# Fitting a helical minibinder to an archaeal methyltransferase

How does a bundle of helices grip a surface made mostly of loops? That was the problem posed by this site on a class I SAM-dependent methyltransferase from a Candidatus Methanomethylophilaceae archaeon. Aromatic and aliphatic side chains lay among acidic residues and exposed backbone, so a binder had to cover oily surface without stranding polar groups. Everything said here about structures and binding came from computation, and none of it was measured.

The target sequence: MDEDLTQCMNPHGKAGLKTIAGMNAEHTPQIMVGVDNLPEISPKRILDVGCGGGIFTKIILEKYKDAKAYGIDISELCIDYSKDFNSSFISADRLEVIVGDVMDMPYDDATFDLIVSNASHFFWSDLMKGLREINRVSKMDAVICFTAGIHFVNEPTNEQKKDLEGLTNILTDEELQKCMRKAGFEVEVFSDGKNAAYIGKKFIDIKQ

The starting binder, 72 residues long: MKEEDAEFLIKFLFWLLDPLARRFGLSEKTRRKIRRAVRSTVKKGLNTGETPEQVFWRAYAPQGRIIKRALK

Backbone model:
């Protein structure tokens, strides 16, 4: 149990594979808060940022049968797992996954019309740089959908903000909406009481 | 806070803190101490009037400080 949980962000070895499988199952409810609230769209190219073991990728490819998805994650083990987990989509040329960093992605400007990401932004070393890179690779009016298994509604105290600095991007719903708006995305918050989804559209190109 | 909320919060804090501790070079022994402290703190929030958000901050803050101090 404790070893499985310690593998969650940067999994390795055989214990890492078991952890990735468990996270796919445990993260499905929060992903479905996002999926169930997506507007009616027909995306052609979908980006999964921080794709992990590939569960969001699988769900979105099943929903949008004419789309091709692209997954990116910093963890080589997660990418290896995702390739096996979604092997039928890869064989059908409907999915490509790579090891990479959201803050410097190897995709052209204005490539994607849907961007999804589950529980990834907490770990980015520069939140705004990641969001601006996502803006760069997004088409105008692209839909963005971030999902999380917990969300925060109360403004952190100054001491709480200090405790986060240099470690993690824990933000209230309102703070994350403001960051995403600064990065050219206007999003609404959806919740089932525990899980949250941040869904909206790109409205402007942001200078890097 | 209810038992299922505590279980989710413990898993979330482990998922969040352990990679951070690894990134900044903390030993497995220290990471185990962090996990035990998180579990203990979150379980003290069971059947109280505290929300999961309130318990998060109480559990996170001491461990975040430990991780930051390891950088120095």
């Amino acid at each position: 149990m404790d070893e499985d949980l310690t593998q969650c962000m940067n999994p390795h070895g055989k214990a890492g594979l078991k952890t990735i499988a468990g996270m796919n199952a445990e993260h499905t409810p929060q992903i479905m808060v996002g999926v169930d609230n997506l507007p009616e769209i027909s995306p052609k190219r979908i980006l999964d940022v921080g794709c992990g073991g590939g569960i969001f990728t699988k769900i979105i490819l099943e929903k949008y049968k004419d789309a091709k998805a692209y997954g990116i994650d910093i963890s080589e083990l997660c990418i290896d797992y995702s390739k096996d987990f979604n092997s039928s989509f890869i064989s059908a040329d409907r999915l490509e996954v790579i090891v990479g960093d959201v803050m410097d992605m190897p995709y052209d400007d204005a490539t994607f019309d849907l961007i999804v990401s589950n529980a990834s932004h907490f770990f980015w070393s520069d939140l705004m740089k990641g969001l601006r890179e996502i803006n760069r690779v997004s088409k105008m009016d692209a839909v963005i959908c971030f999902t999380a298994g917990i969300h925060f509604v109360n403004e952190p105290t100054n001491e709480q903000k200090k405790d986060l600095e240099g470690l993690t991007n824990i933000l209230t719903d309102e703070e994350l909406q403001k960051c995403m708006r600064k990065a050219g995305f206007e999003v609404e918050v959806f919740s089932d009481g525990k899980n949250a989804a941040y869904i909206g559209k790109k409205f402007i190109d942001i200078k890097q | 806070m209810k038992e299922e909320d505590a279980e989710f919060l413990i898993k979330f804090l482990f998922w969040l803190l352990d990679p951070l501790a690894r990134r900044f070079g903390l030993s497995e022994k220290t990471r185990r101490k962090i996990r035990r402290a998180v579990r203990s703190t979150v379980k003290k929030g069971l059947n109280t009037g505290e929300t999961p958000e309130q318990v998060f901050w109480r559990a996170y803050a001491p461990q975040g400080r430990i991780i930051k101090r390891a950088l120095k």

The binder met the target mainly through helices 1 and 3. Every edit was made in the binder, and each mutant was built from, and compared with, the best design so far, called the template.

## 1. F56Q, W57D and Y60V

The first mutant replaced three aromatics on helix 3. F56 had rested on target F152 and I170, and W57 on target P156, Q160, L164 and I170. Y60 had covered target D163, L164 and T168, hydrogen-bonding to the D163 backbone.

This variant was predicted to be by far the weaker binder, and the starting design remained the template. No reliable bound arrangement emerged. Stripping so much nonpolar surface at once probably undid the interface, though no single edit could be blamed.

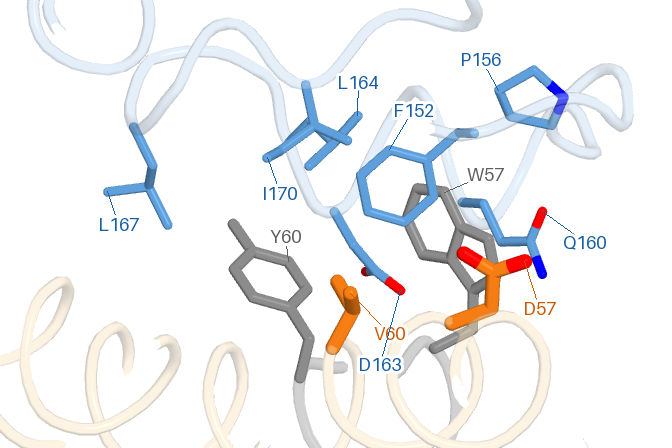
Y60V and W57D laid onto the earlier design's pose, with old side chains gray, new ones orange and target residues, including P156, L164 and I170, blue. The close-ups each come from a single predicted structure, whose polar contacts are dashed; the text goes by what most predictions agree on, which may be fewer bonds.

## 2. F12N, P19G and W57Y

On helix 1, F12 had touched target F122, I150 and I170, and P19 target M9 and F123. On helix 3, W57 had reached from target P156 to I170.

The predicted verdict was favorable, and this mutant became the template, carrying all three edits forward. N12 hydrogen-bonded to the backbone of target G149 while staying against I150, and G19 only grazed target F123. Y57 lay on target F152, E155 and P156 and bonded to the N154 backbone. Pairing polar side chains with exposed loop backbone plausibly helped, but the credit belonged to the set.

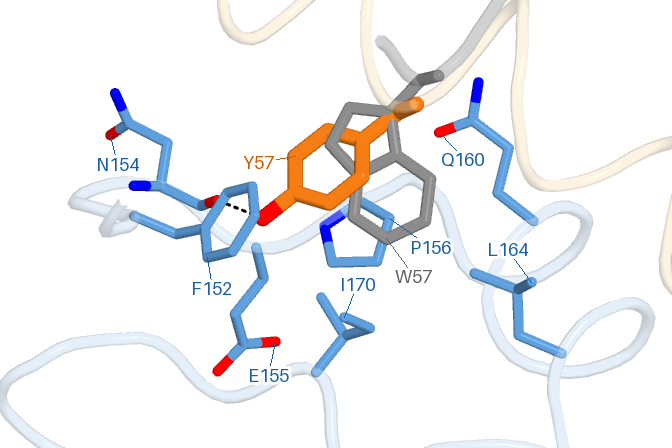
W57Y beside target F152, N154, E155 and P156.

## 3. W15F, Y57W and R58E

W15 of helix 1 had sat among target M23, H27, A119 and F123. On helix 3, Y57 had held the target loop around N154, while R58 brushed target Q160.

With these edits, the binder was expected to bind much as before, and the template stayed. F15 kept the same neighbors, and E58 remained peripheral. W57 lost the backbone bond but reached target L164 and I170, perhaps an even exchange.

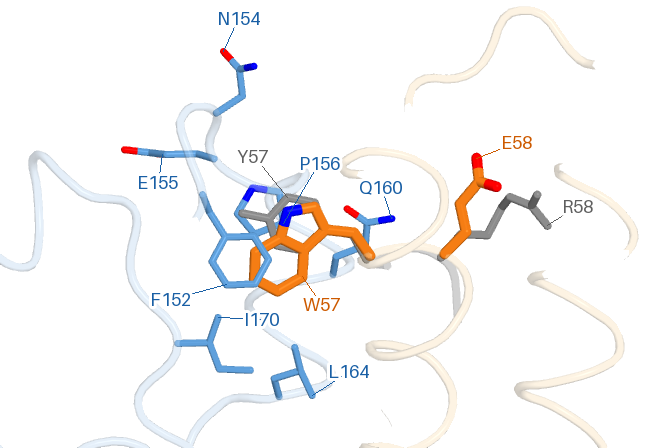
Y57W and R58E near target F152, P156, Q160 and L164.

## 4. N12Y, A61L and P62R

N12 had bonded to the target G149 backbone and touched I150. On helix 3, A61 had nestled against target Q160 and L164, while P62 skimmed target D163.

Relative to the template, these edits made the modelled interaction much weaker, and they were dropped. Y12 leaned on target F122 and I150 without the hydrogen bond, L61 added target D163, and R62 found no lasting partner. The lost bond or crowding at position 61 might have been responsible.

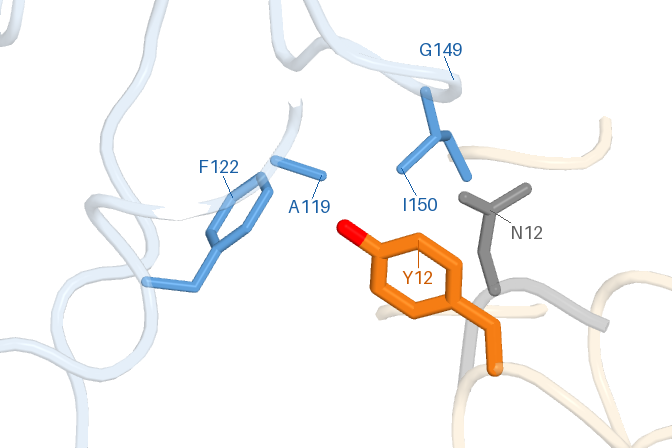
N12Y among target A119, F122, G149 and I150.

## 5. A61K

Here A61 changed alone, its methyl group against target Q160 and L164 giving way to a long, positive side chain.

The variant was computed to be the weaker binder, so the template stood. K61 formed a salt bridge with target E159, but the binder shifted, and its L16, L20 and R23 lost target F122, T168 and S125, respectively. A small residue here probably let helix 3 sit close, an advantage that the new charge pair could not replace.

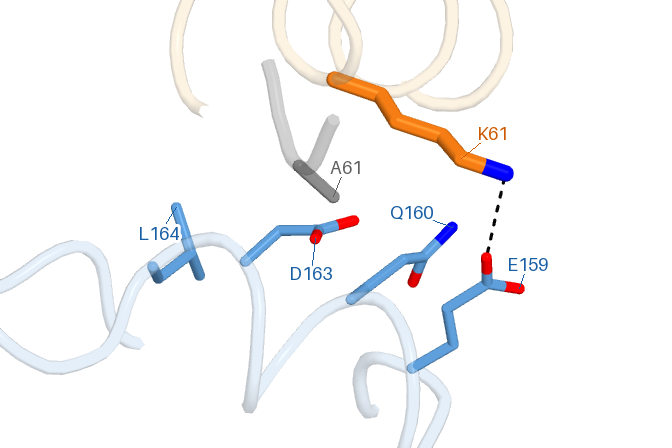
A61K near target E159, Q160, D163 and L164.

## 6. R23W, A61T and R65K

R23 of helix 1 had touched target S125 and bonded to the L167 backbone. On helix 3, A61 had met target Q160 and L164, and R65 had formed a salt bridge with target D163.

The computed verdict was strongly unfavorable, leaving the template unchanged. The complex could not be placed with confidence, so contacts offered no explanation. A bulky ring replacing a flexible hydrogen-bond donor was one suspect, and a branched residue at position 61 another.

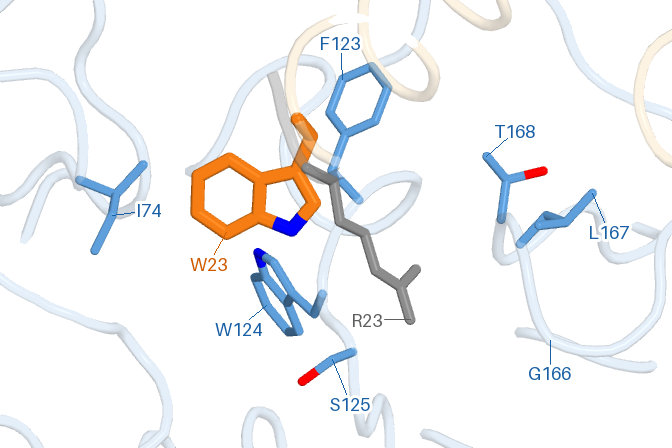
R23W laid onto the earlier design's pose, near target F123, S125, G166 and L167.

## 7. L16E

L16, in the middle of helix 1, had been tucked against target F122, F123 and I170.

With L16E, the binder was predicted to bind far less avidly, and the edit was discarded. E16 still lay against both target phenylalanines but lost I170. The likely cost was burying a carboxylate: it had to shed water, and these nonpolar neighbors offered no compensating charge.

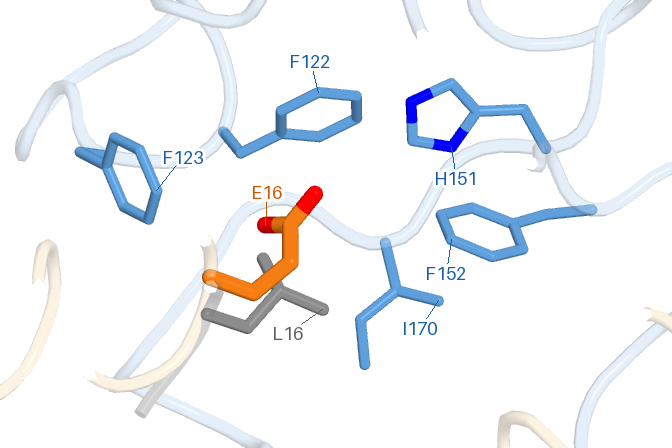
L16E against target F122, F123 and I170.

## 8. K11N, D18Q and E28Y

On helix 1, K11 had touched target E26 and D18 target M9. E28, on helix 2, had only grazed target T6.

These edits made the predicted interaction neither stronger nor weaker, and the template was retained. N11 and Q18 made glancing contact with target E26 and T19, respectively, and Y28 had no steady partner. These rim positions apparently contributed little.

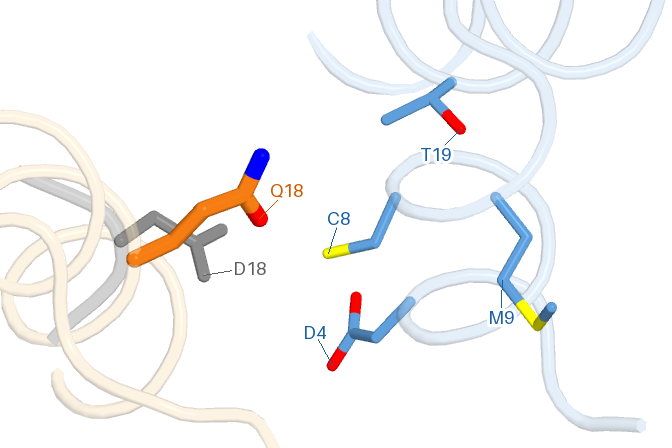
D18Q near target D4, C8, M9 and T19.

## 9. R31K, R35E and Y57M

On helix 2, R31 had bonded to the backbone of target M9, and R35 had lain on target L5 and M9. Y57 had covered target F152, E155 and P156 and bonded to the N154 backbone.

This variant was the weaker binder in the prediction and was set aside. K31 scarcely reached target M9, E35 made no steady contact, and M57 touched only target P156 and Q160. Losing the ring at position 57 could have mattered, as could loosening helix 2.

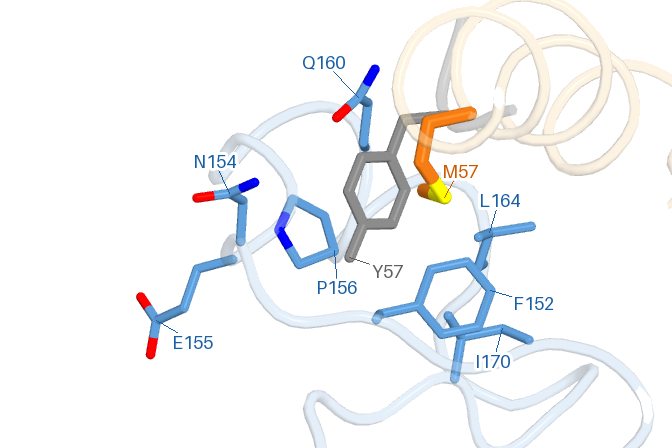
Y57M near target F152, N154, P156 and Q160.

## 10. L20A

L20 of helix 1 had rested on target L167 and T168.

For L20A, the modelled verdict was neutral, and the template kept its leucine. A20 just brushed target T168. Evidently this contact was dispensable, perhaps because neighboring binder residues also held that loop.

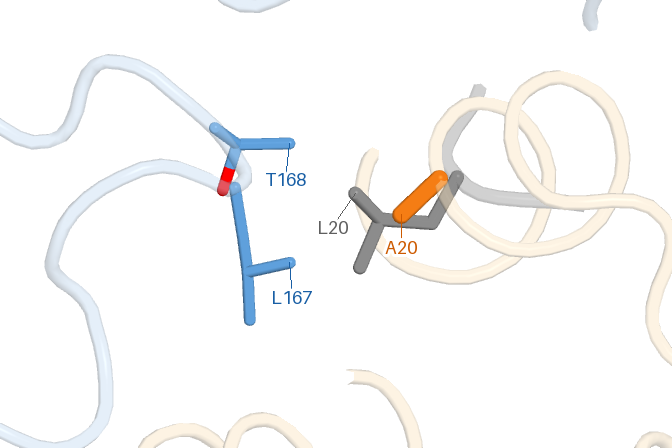
L20A beside target L167 and T168.

## 11. Y60A

Y60 of helix 3 had pressed on target L164 and I170 and hydrogen-bonded to target T168.

With Y60A, the binder was expected to bind more avidly, and this mutant became the template. A60 touched only target L164, but its surroundings rearranged. Binder L16 gained target T168, L20 gained target F123, and A61 gained target D163, although some helix 1 contacts were lost. The tyrosine may have acted as a wedge, whose removal let the helices settle against the target.

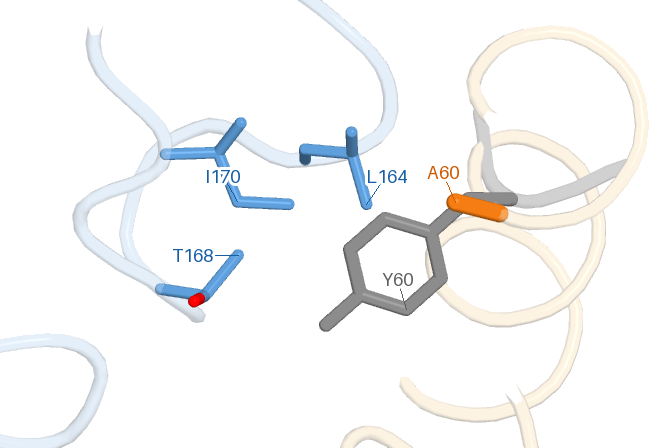
Y60A beside target L164, T168 and I170.

## 12. R23K

In this template, R23 had touched target S125 and bonded to the backbone of target G166 and L167.

R23K left the computed interaction about as strong as before and was not adopted. K23 bonded to the backbone of target F123 and L167. Either long, positive donor seemed able to find carbonyl oxygens here.

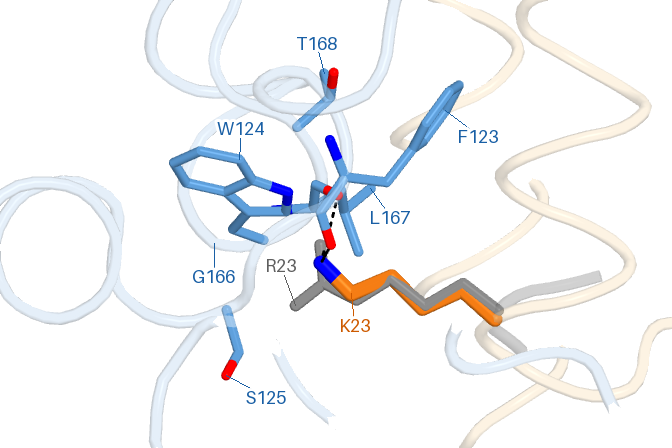
R23K among target F123, S125, G166 and L167.

## 13. W15F, D18S and R23K

All three edits fell on helix 1. W15 had sat on target A119, F122 and F123, D18 had lacked a steady partner, and R23 had held target S125, G166 and L167.

The variant was predicted to be neither stronger nor weaker, so the template stayed. F15 touched target M23, H27, A119 and F123, S18 remained unengaged, and K23 bonded to the target F123 backbone. Keeping a ring and a donor probably preserved what mattered.

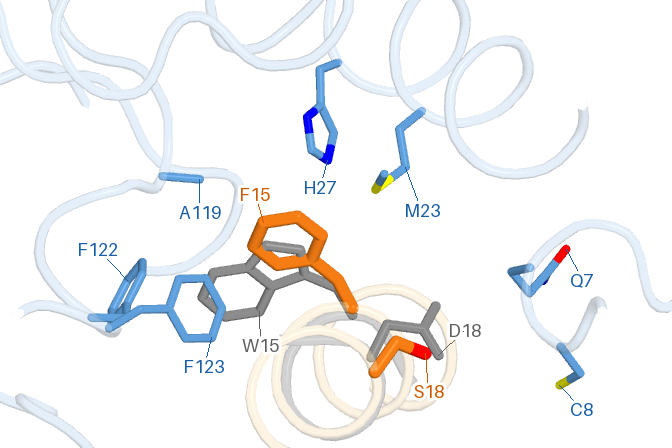
W15F and D18S near target C8, M23, H27, A119 and F123.

## 14. W15F

This mutant isolated the edit at W15, whose indole had lain against target A119, F122 and F123.

The predicted verdict was neutral, and tryptophan was kept. F15 again exchanged target F122 for M23 and H27. The pocket appeared to accept either aromatic ring, with no need for the indole nitrogen.

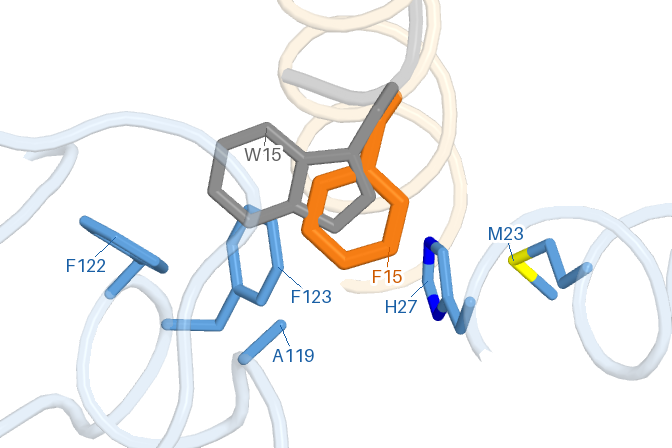
W15F among target M23, H27, A119, F122 and F123.

## 15. F56E

F56 of helix 3 had covered target I150, F152 and I170.

With F56E, the binder was modelled as binding far less avidly, and the template was unchanged. E56 kept target F152 and bonded to the V153 backbone, but it left both isoleucines and the binder shifted. One hydrogen bond was probably poor payment for putting a charge on this oily patch.

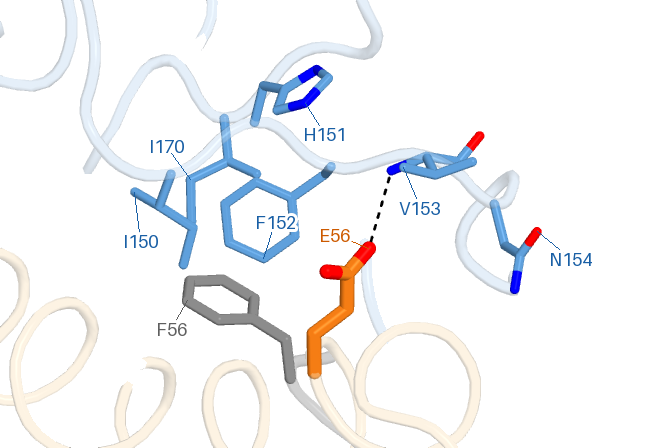
F56E near target I150, F152, V153 and I170.

## 16. E28K

This edit reversed the charge of E28, a helix 2 residue that had made no lasting contact with the target.

E28K made the predicted interaction neither stronger nor weaker and was not carried forward. K28 found no partner either, presumably remaining in solvent.

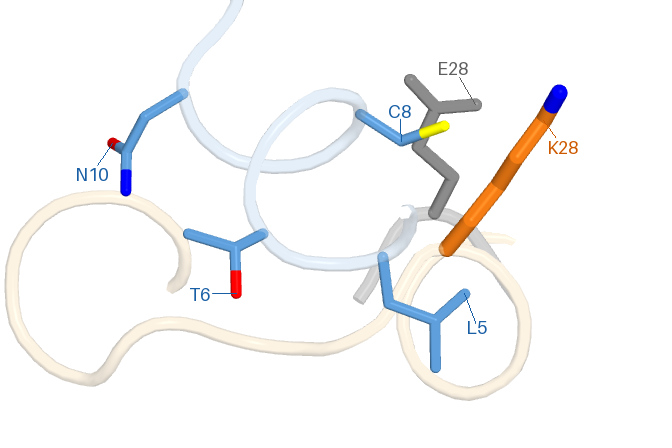
E28K with target L5, T6, C8 and N10.

## 17. F8W, L16I and A60K

On helix 1, F8 had touched target I150 and K194, and L16 target F123, T168 and I170. On helix 3, A60 had met target L164.

This variant was computed to be the weaker binder, and the template stood. W8 added a bond to the target G149 backbone, I16 moved to target F122 and I170, and K60 reached target L164 and I170. Restoring bulk at position 60 may have hurt, as may the altered shape at position 16, but the effects could not be separated.

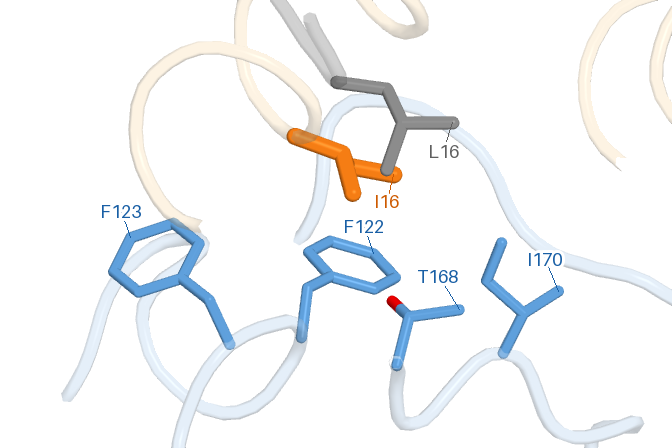
L16I among target F122, F123, T168 and I170.

## What this target wanted from a binder

The best design was mutant 11, carrying F12N, P19G, W57Y and Y60A. It was predicted to bind far better than the starting design, with a confidently modelled interface.

Its sequence: MKEEDAEFLIKNLFWLLDGLARRFGLSEKTRRKIRRAVRSTVKKGLNTGETPEQVFYRAAAPQGRIIKRALK

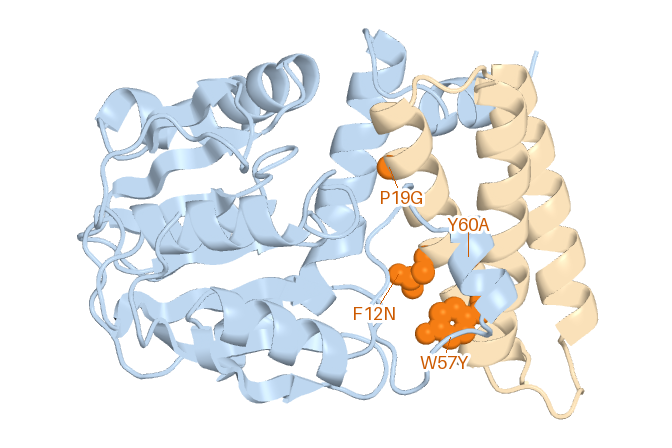
The final complex, with the target pale blue, the binder pale orange and side chains that differ from the start as orange spheres.

The predictions favored a nonpolar center: binder L16 against target F123 and I170, and F56 against target I150, F152 and I170. Beside them, either tryptophan or phenylalanine served at binder position 15.

Around that center, the favored design engaged exposed loop backbone. Binder N12 bonded to target G149 and Y57 to target N154, although neither edit was tested alone, and arginine or lysine at position 23 reached target L167. Binder E53 and K68 also bonded to backbone but were never varied, while R65 paired with target D163.

Where helix 3 crossed target Q160 to L164, the predictions favored alanine at binder positions 60 and 61. Position 20 tolerated trimming, and positions 11, 18 and 28 accepted the changes tried. The things to avoid were acidic residues at binder positions 16 and 56 and long or bulky side chains at 60 and 61, even when they offered a hydrogen bond or a salt bridge.